User: The target is ribosome-binding factor A from Candidatus Taylorbacteria: MNSKVEETKKKNDKIAAIVSVAASEFFKRESDRTSMITVTRTEIKDRSKKALIYITVFPEDKEETALSFTKRKRTELHNYLINETGLVMVPFVDIEIDIGEKNRQKIEAIKLDIK

The starting binder is a nanobody, numbered sequentially: QVQLQESGGGLVQAGDSLRLSCAASGRTFDTQAMGWFRQAPGKEREFVAGITLRDGSTHYADFVKGRFTISRDNVKNTVYLQMNSLKPEDTAVYYCAASYYEDGLDYAEQYAYWGQGTQVTVSS

The predicted pose of the binder on its target:
């Protein structure tokens, strides 16, 4: 029982790593240089049919524009994954801001301020 | 793995109505939205209308101004564009498109599948 769950998680972790690396490369090539887009993690969903790519953007005031840019490129990124990776079943990608990283940093700042 | 076939185009006079149909076949389960685009000679393809397949939400280009209505038939996997009060400016090839995403319906690059197009010509 638990070994099948671990095998699925291990497979998804490998897919997530491949997608994260490829997405990072793709965004570097497609960047307009007005912001820095960093892939922080990828989550595999829907029985490996979907990949949710989390990003951070610097500077922060470019975040909305960068997110819109990456979402417009989802189909091109999917095609990039087909052509540049060895994945048999390429997941459809979506992109979100890594709110978890932002919240972690906000919590760290609050800890410094509490007396 | 999705095939789209438009129909219903033709030559009409200004003020007339026309209904376009787009039949989807193949692996349509994963598609989340369909849309209509149009392209006049020498111009870029432009968004006309889109519909999300989950909840039926609709989006229209500003030039539509209530003249066109997008709708769907989930049983037949068909999307329609009802075009009323047609103007010569509506003359174009109309393309049906399908997307794996429910947002950004007005952005042509997001659509993975496209039909061959159907000609609509509106004379004065």
């Amino acid at each position: 029982m638990n070994s099948k769950v671990e095998e699925t998680k291990k497979k998804n972790d490998k897919i997530a790593a491949i997608v994260s690396v490829a997405a990072s490369e793709f965004f570097k090539r497609e960047s307009d240089r007005t912001s820095m887009i960093t892939v922080t993690r990828t989550e595999i969903k829907d029985r490996s049919k979907k990949a949710l790519i989390y990003i951070t953007v610097f500077p922060e005031d470019k975040e909305e524009t960068a997110l819109s840019f990456t979402k417009r490129k989802r189909t091109e990124l999917h095609n990039y994954l087909i052509n540049e990776t060895g994945l048999v079943m390429v997941p459809f990608v979506d992109i979100e801001i890594d709110i978890g990283e932002k919240n972690r940093q906000k919590i760290e700042a609050i800890k410094l301020d509490i007396k | 793995q999705v095939q789209l076939q438009e129909s219903g185009g033709g030559l009409v006079q200004a003020g007339d109505s026309l209904r376009l149909s787009c039949a989807a076949s193949g692996r349509t389960f994963d598609t989340q939205a369909m849309g209509w685009f149009r392209q006049a000679p020498g111009k870029e393809r432009e968004f006309v209308a889109g519909i999300t397949l989950r909840d039926g939400s609709t989006h229209y280009a500003d030039f539509v101004k209530g003249r066109f209505t997008i709708s769907r038939d989930n049983v037949k996997n068909t999307v329609y564009l009802q075009m009323n009060s047609l103007k010569p400016e509506d003359t174009a090839v109309y393309y049906c498109a399908a997307s794996y995403y429910e947002d950004g319906l007005d952005y042509a690059e997001q659509y993975a599948y496209w039909g061959q197009g159907t000609q609509v010509t509106v004379s004065s």

Expert: All structures and binding effects here come from computation, not measurement.

User: Are the binder mutations D103->E and Y107->R, in CDR3, likely to make it stickier?

Expert: No, likely far less sticky. D103 forms salt bridges with target K71 and R74, and Y107 packs against target R72, but the mutant has no reliable placement. Arginine may repel this positive patch, though either mutation could be responsible. The starting design remains the parent.

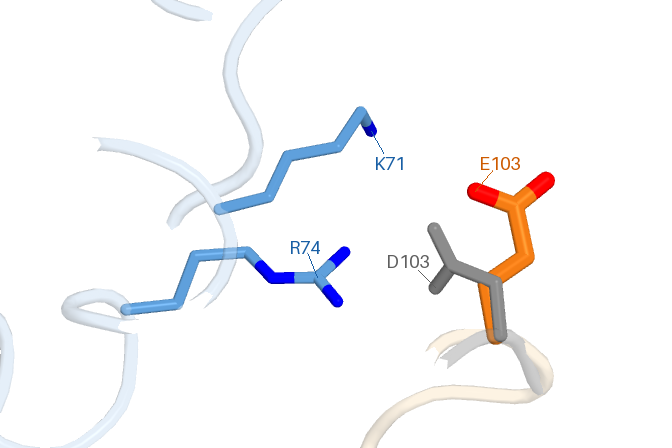
D103->E overlaid on the parent's pose near target K71 and R74, with the old side chain gray, the new orange and target residues blue. Only one of the repeated predictions is pictured each time, with dashes for its possible hydrogen bonds; some don't hold up in repeat predictions, and the text doesn't count them.

User: Do G104->I and E109->P in CDR3 strengthen the hold?

Expert: Yes, predicted binding strengthens. G104 has no steady contact, whereas isoleucine packs against target K71 and R72, whose long stems suit a hydrophobic partner. Proline only grazes target T75, but removes a negative charge near target E76. Either could help, and this mutant becomes the parent.

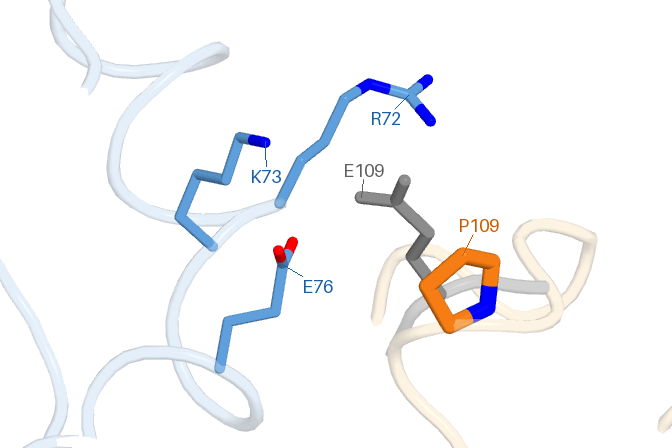
E109->P with target R72, K73 and E76.

User: Which binds more tightly, the parent or its CDR1 mutant R27->Y?

Expert: Neither; the predictions look equivalent. Tyrosine hydrogen-bonds to target K49, where arginine has no steady contact. However, binder D30 now sits near the like-charged target D46, perhaps cancelling the gain. R27 stays.

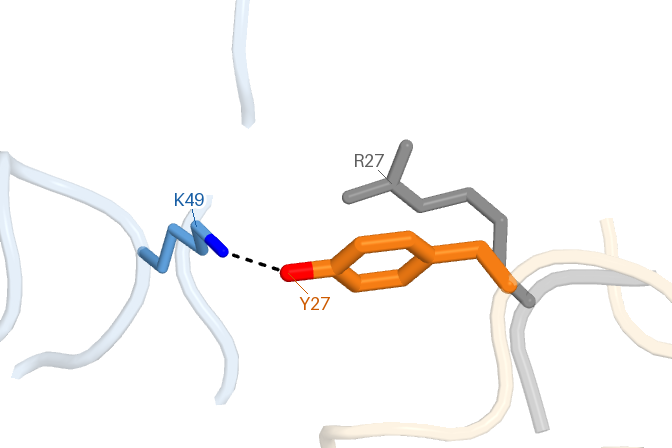
R27->Y with target K49.

User: Would you expect Y101->R in CDR3 to loosen the hold?

Expert: Yes, I expect it to loosen greatly. Y101 packs against target R74 and V93 and hydrogen-bonds to the V93 backbone. With arginine, no convincing complex emerges, plausibly because a positive charge replaces a ring beside R74. Y101 stays.

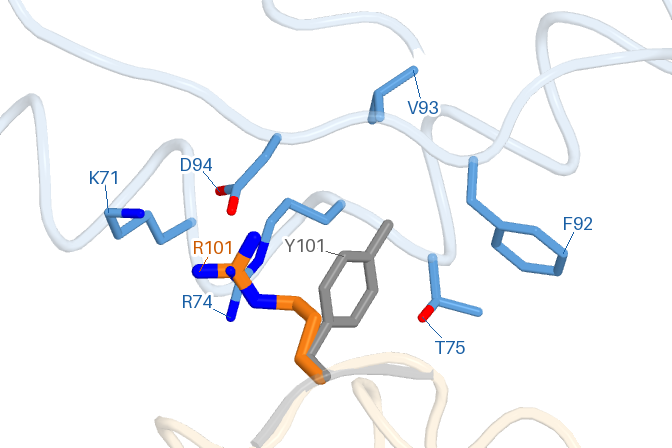
Y101->R overlaid on the parent's pose near target R74, F92 and V93.

User: How would you classify D30->W in CDR1, combined with D103->Y and Y107->Q?

Expert: Strongly detrimental to predicted affinity. In the parent, D30 brushes target K49, D103 pairs with target R74, and Y107 rests on target R72. The mutant's placement is uncertain. Losing the charge pair or the ring could explain the drop, and none of the mutations is kept.

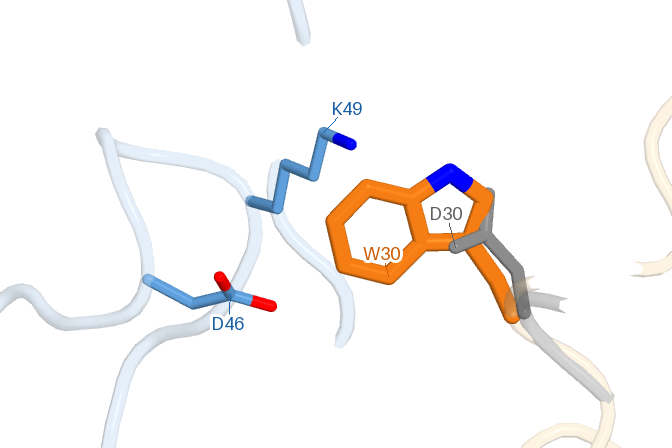
D30->W overlaid on the parent's pose near target D46 and K49.

User: Could Y100->W in CDR3 weaken the interaction?

Expert: Unlikely; it should strengthen it. Tyrosine packs against target F92, while tryptophan also reaches T75 and H78 on the target's helix. Its larger ring seems to span the gap between helix and strand, and binder D30 now touches F92 too. This is the new parent.

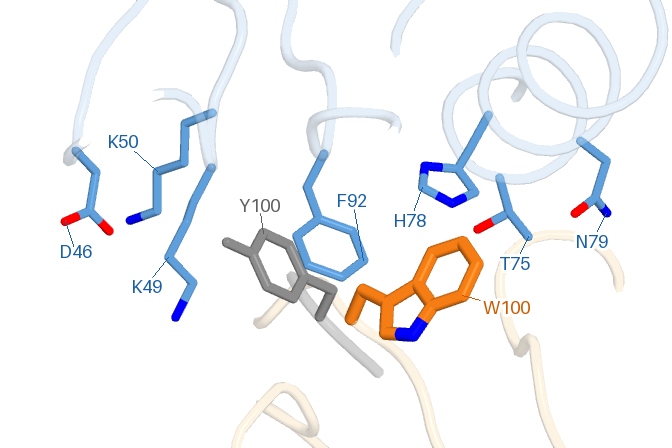
Y100->W with target T75, H78 and F92.

User: Are Y101->F, D106->E and Q110->L, all in CDR3, likely to make it stickier?

Expert: Yes, likely stickier. F101 keeps the packing on target R74 and adds T75, giving up the V93 contacts. D106 only skims target R72, but the longer glutamate forms a salt bridge with it. L110 trades glutamine's hydrogen bond to R74 for packing on R72, retaining a backbone hydrogen bond to T75. The credit can't be divided from this mutant alone, and all three enter the parent.

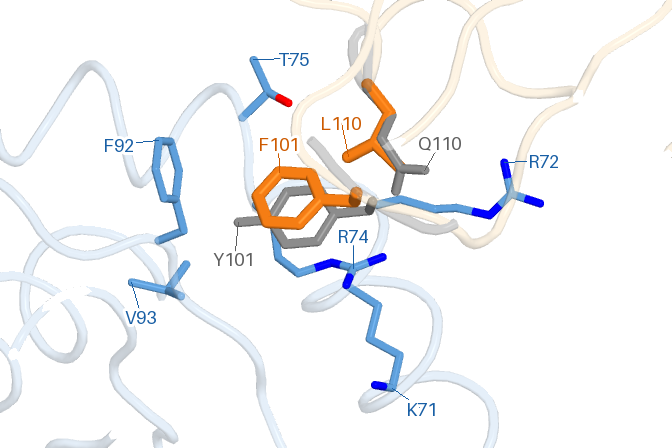
Y101->F and Q110->L with target R72, R74, T75 and V93.

User: Do F101->Y and Y107->R strengthen binding?

Expert: No, predicted binding gets much weaker. The parent's rings rest on target R74 and T75 (F101) and R72 (Y107), while the mutant has no dependable binding position. Arginine beside R72 is again a suspect, though it is never tested alone. The parent stands.

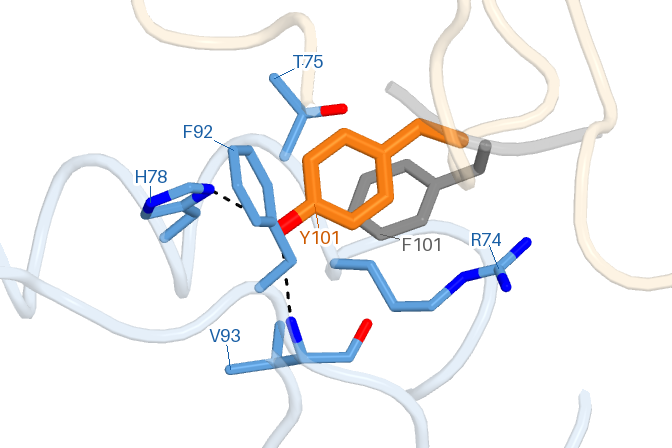
F101->Y with target R74, T75 and V93.

User: Which binds more tightly, the parent or a mutant with F101->Y, I104->L and A112->D in CDR3?

Expert: The parent, by a wide predicted margin. Its F101 sits against target R74 and T75, I104 against K71 and R72, and A112 just touches T75. The mutant cannot be placed with confidence, so contacts don't reveal which mutation hurts. All are discarded.

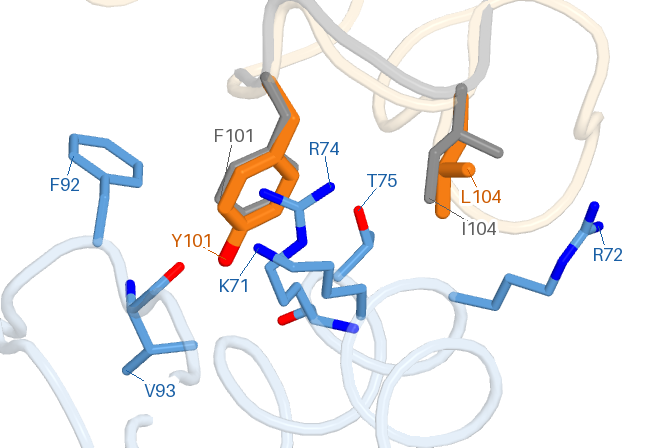
F101->Y and I104->L overlaid on the parent's pose near target K71, R72, R74 and T75.

User: Would you expect D30->F, W100->Y and A112->L to loosen the hold?

Expert: Yes, the modelled hold loosens sharply. Position 30 moves from target F92 to K49, and position 112 from the edge of target T75 to F92. Y100 touches target K50 and F92 but loses tryptophan's T75 and H78 contacts, and binder F101 also leaves T75. Reduced packing on the helix may be the cost. The parent is unchanged.

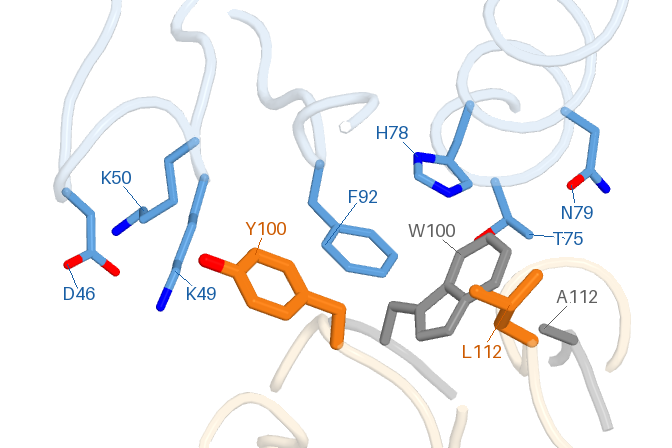
W100->Y and A112->L with target K50, T75, H78 and F92.

User: Are D30->S, F101->Y and L110->Q together enhancing, neutral or detrimental?

Expert: Heavily detrimental, as computed. Serine keeps aspartate's contact with target F92. Y101 regains its packing and hydrogen bond at target V93, and Q110 its hydrogen bond to target R74, but they give up packing on T75 and R72 respectively. The extra hydrogen bonds apparently don't compensate, so the parent stays.

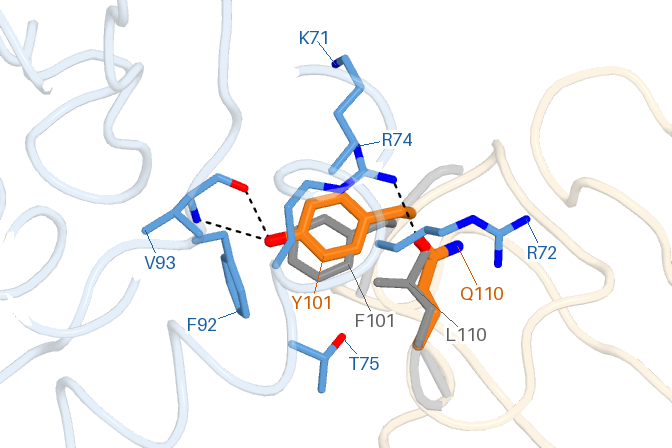
F101->Y and L110->Q with target R72, R74, T75 and V93.

User: Could W100->F with I104->E weaken the interaction?

Expert: Yes, it likely weakens it greatly. The smaller ring keeps target F92 but loses T75 and H78. Glutamate swaps isoleucine's packing on target K71 and R72 for a salt bridge with R72. Both mutations remove nonpolar surface, which may outweigh the new charge pair. Neither is kept.

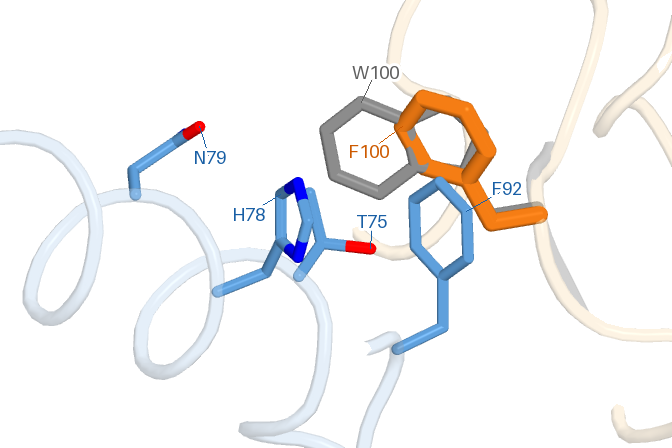
W100->F with target T75, H78 and F92.

User: Is L110->Q alone likely to make it stickier?

Expert: No, likely less sticky. The backbone hydrogen bond to target T75 survives, while a hydrogen bond to target R74 replaces the packing on R72. This isolates leucine's advantage, probably from covering that arginine's stem, so L110 stays.

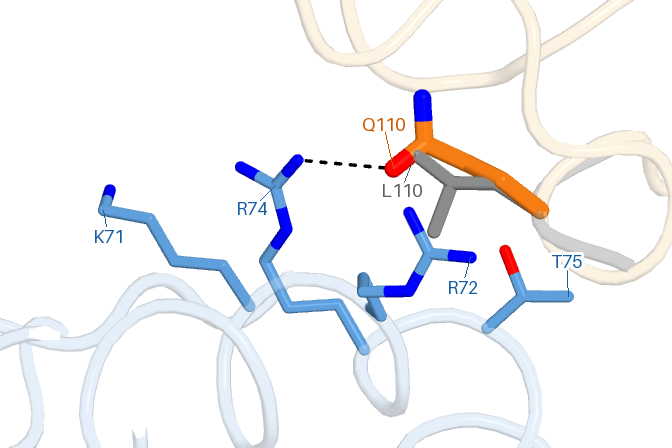
L110->Q with target R72, R74 and T75.

User: Does I104->F strengthen the hold?

Expert: No, predicted binding gets weaker. Phenylalanine keeps isoleucine's contacts with target K71 and R72 and adds S68, so lost contacts don't explain it. A flat ring may simply fit less well than a branched chain. I104 stays.

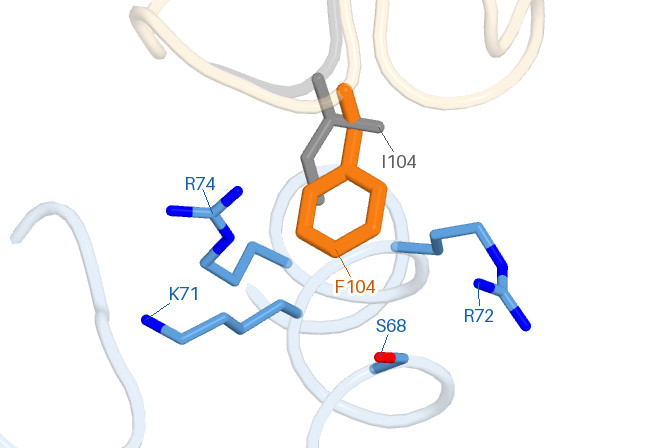
I104->F with target S68, K71 and R72.

User: Which binds more tightly, the F101->H mutant or the parent?

Expert: The parent is predicted to, by far. Phenylalanine lies against target R74 and T75, whereas histidine yields no trustworthy complex. A smaller, more polar ring seems a poor substitute, so F101 stays.

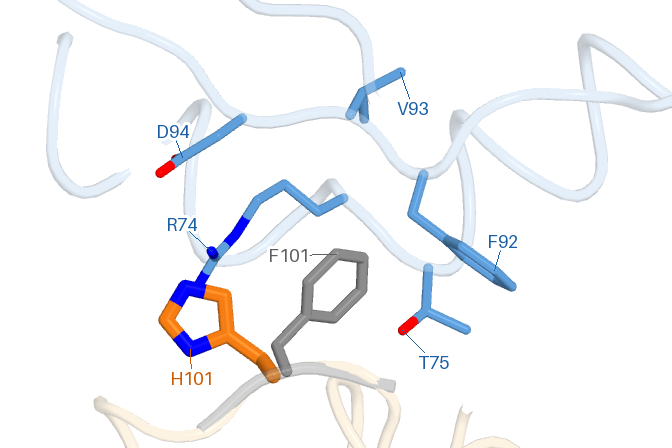
F101->H overlaid on the parent's pose near target R74, T75 and V93.

User: Would you expect L110->N to loosen the hold?

Expert: Yes, I expect a large loss. Asparagine retains the backbone hydrogen bond to target T75 but not the packing on R72, and binder F101 loses T75. Binder D103 gains a salt bridge with target K71, apparently too little in return. As with glutamine, a polar side chain seems unsuitable, and L110 stays.

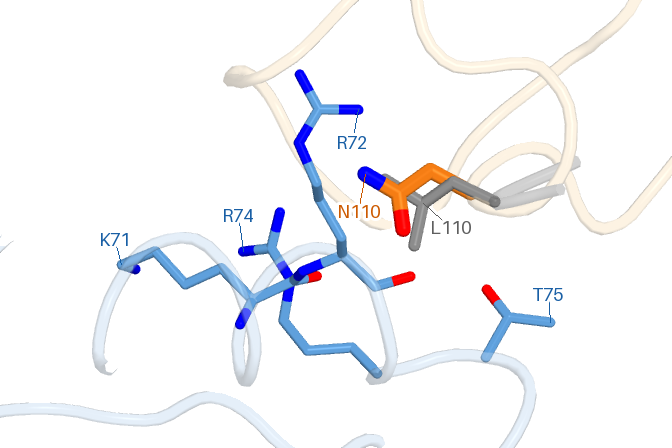
L110->N with target K71, R72 and T75.

User: How would you classify I104->V with L110->R?

Expert: Strongly detrimental in the prediction. Both parent residues pack against target R72, with I104 also on K71, while the mutant finds no reliable position. Valine offers less surface and arginine brings positive charge to a positive patch; either may matter. The parent stands.

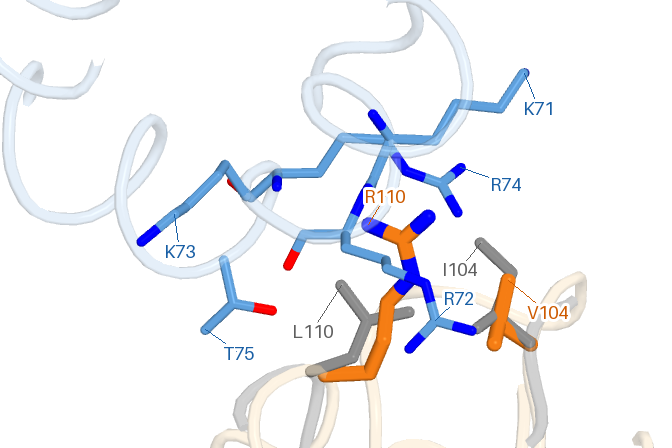
I104->V and L110->R overlaid on the parent's pose near target K71, R72 and R74.

User: Which design is best overall, and what does this target want?

Expert: The best carries Y100->W, Y101->F, G104->I, D106->E, E109->P and Q110->L. It is predicted to bind far better than the start, with a confidently modelled interface.

Its sequence is: QVQLQESGGGLVQAGDSLRLSCAASGRTFDTQAMGWFRQAPGKEREFVAGITLRDGSTHYADFVKGRFTISRDNVKNTVYLQMNSLKPEDTAVYYCAASWFEDILEYAPLYAYWGQGTQVTVSS

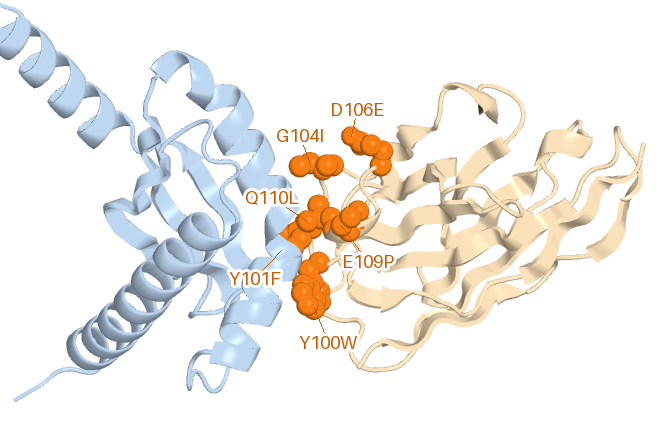
The final complex, with the target pale blue, the binder pale orange and mutated side chains as orange spheres.

The predictions favor a CDR3 that combines hydrophobic packing with acidic partners for the target's arginines. Binder W100 spans target T75, H78 and F92, with binder D30 also touching F92. Binder F101 covers target R74 and T75, while I104, Y107 and L110 cluster around target R72. Binder D103 and E106 pair with R74 and R72 respectively.

Single mutations best support a large ring at 100, a ring such as phenylalanine at 101, isoleucine over phenylalanine at 104, and leucine at 110. Binder D103, E106, Y107 and P109 are never tested individually, so their value is less certain.

The predictions argue against arginine or histidine at 101, polar side chains at 110, smaller rings at 100 and, more tentatively, added positive charge near target R72. On this surface, trading hydrophobic packing for a hydrogen bond or salt bridge tends to lower predicted affinity.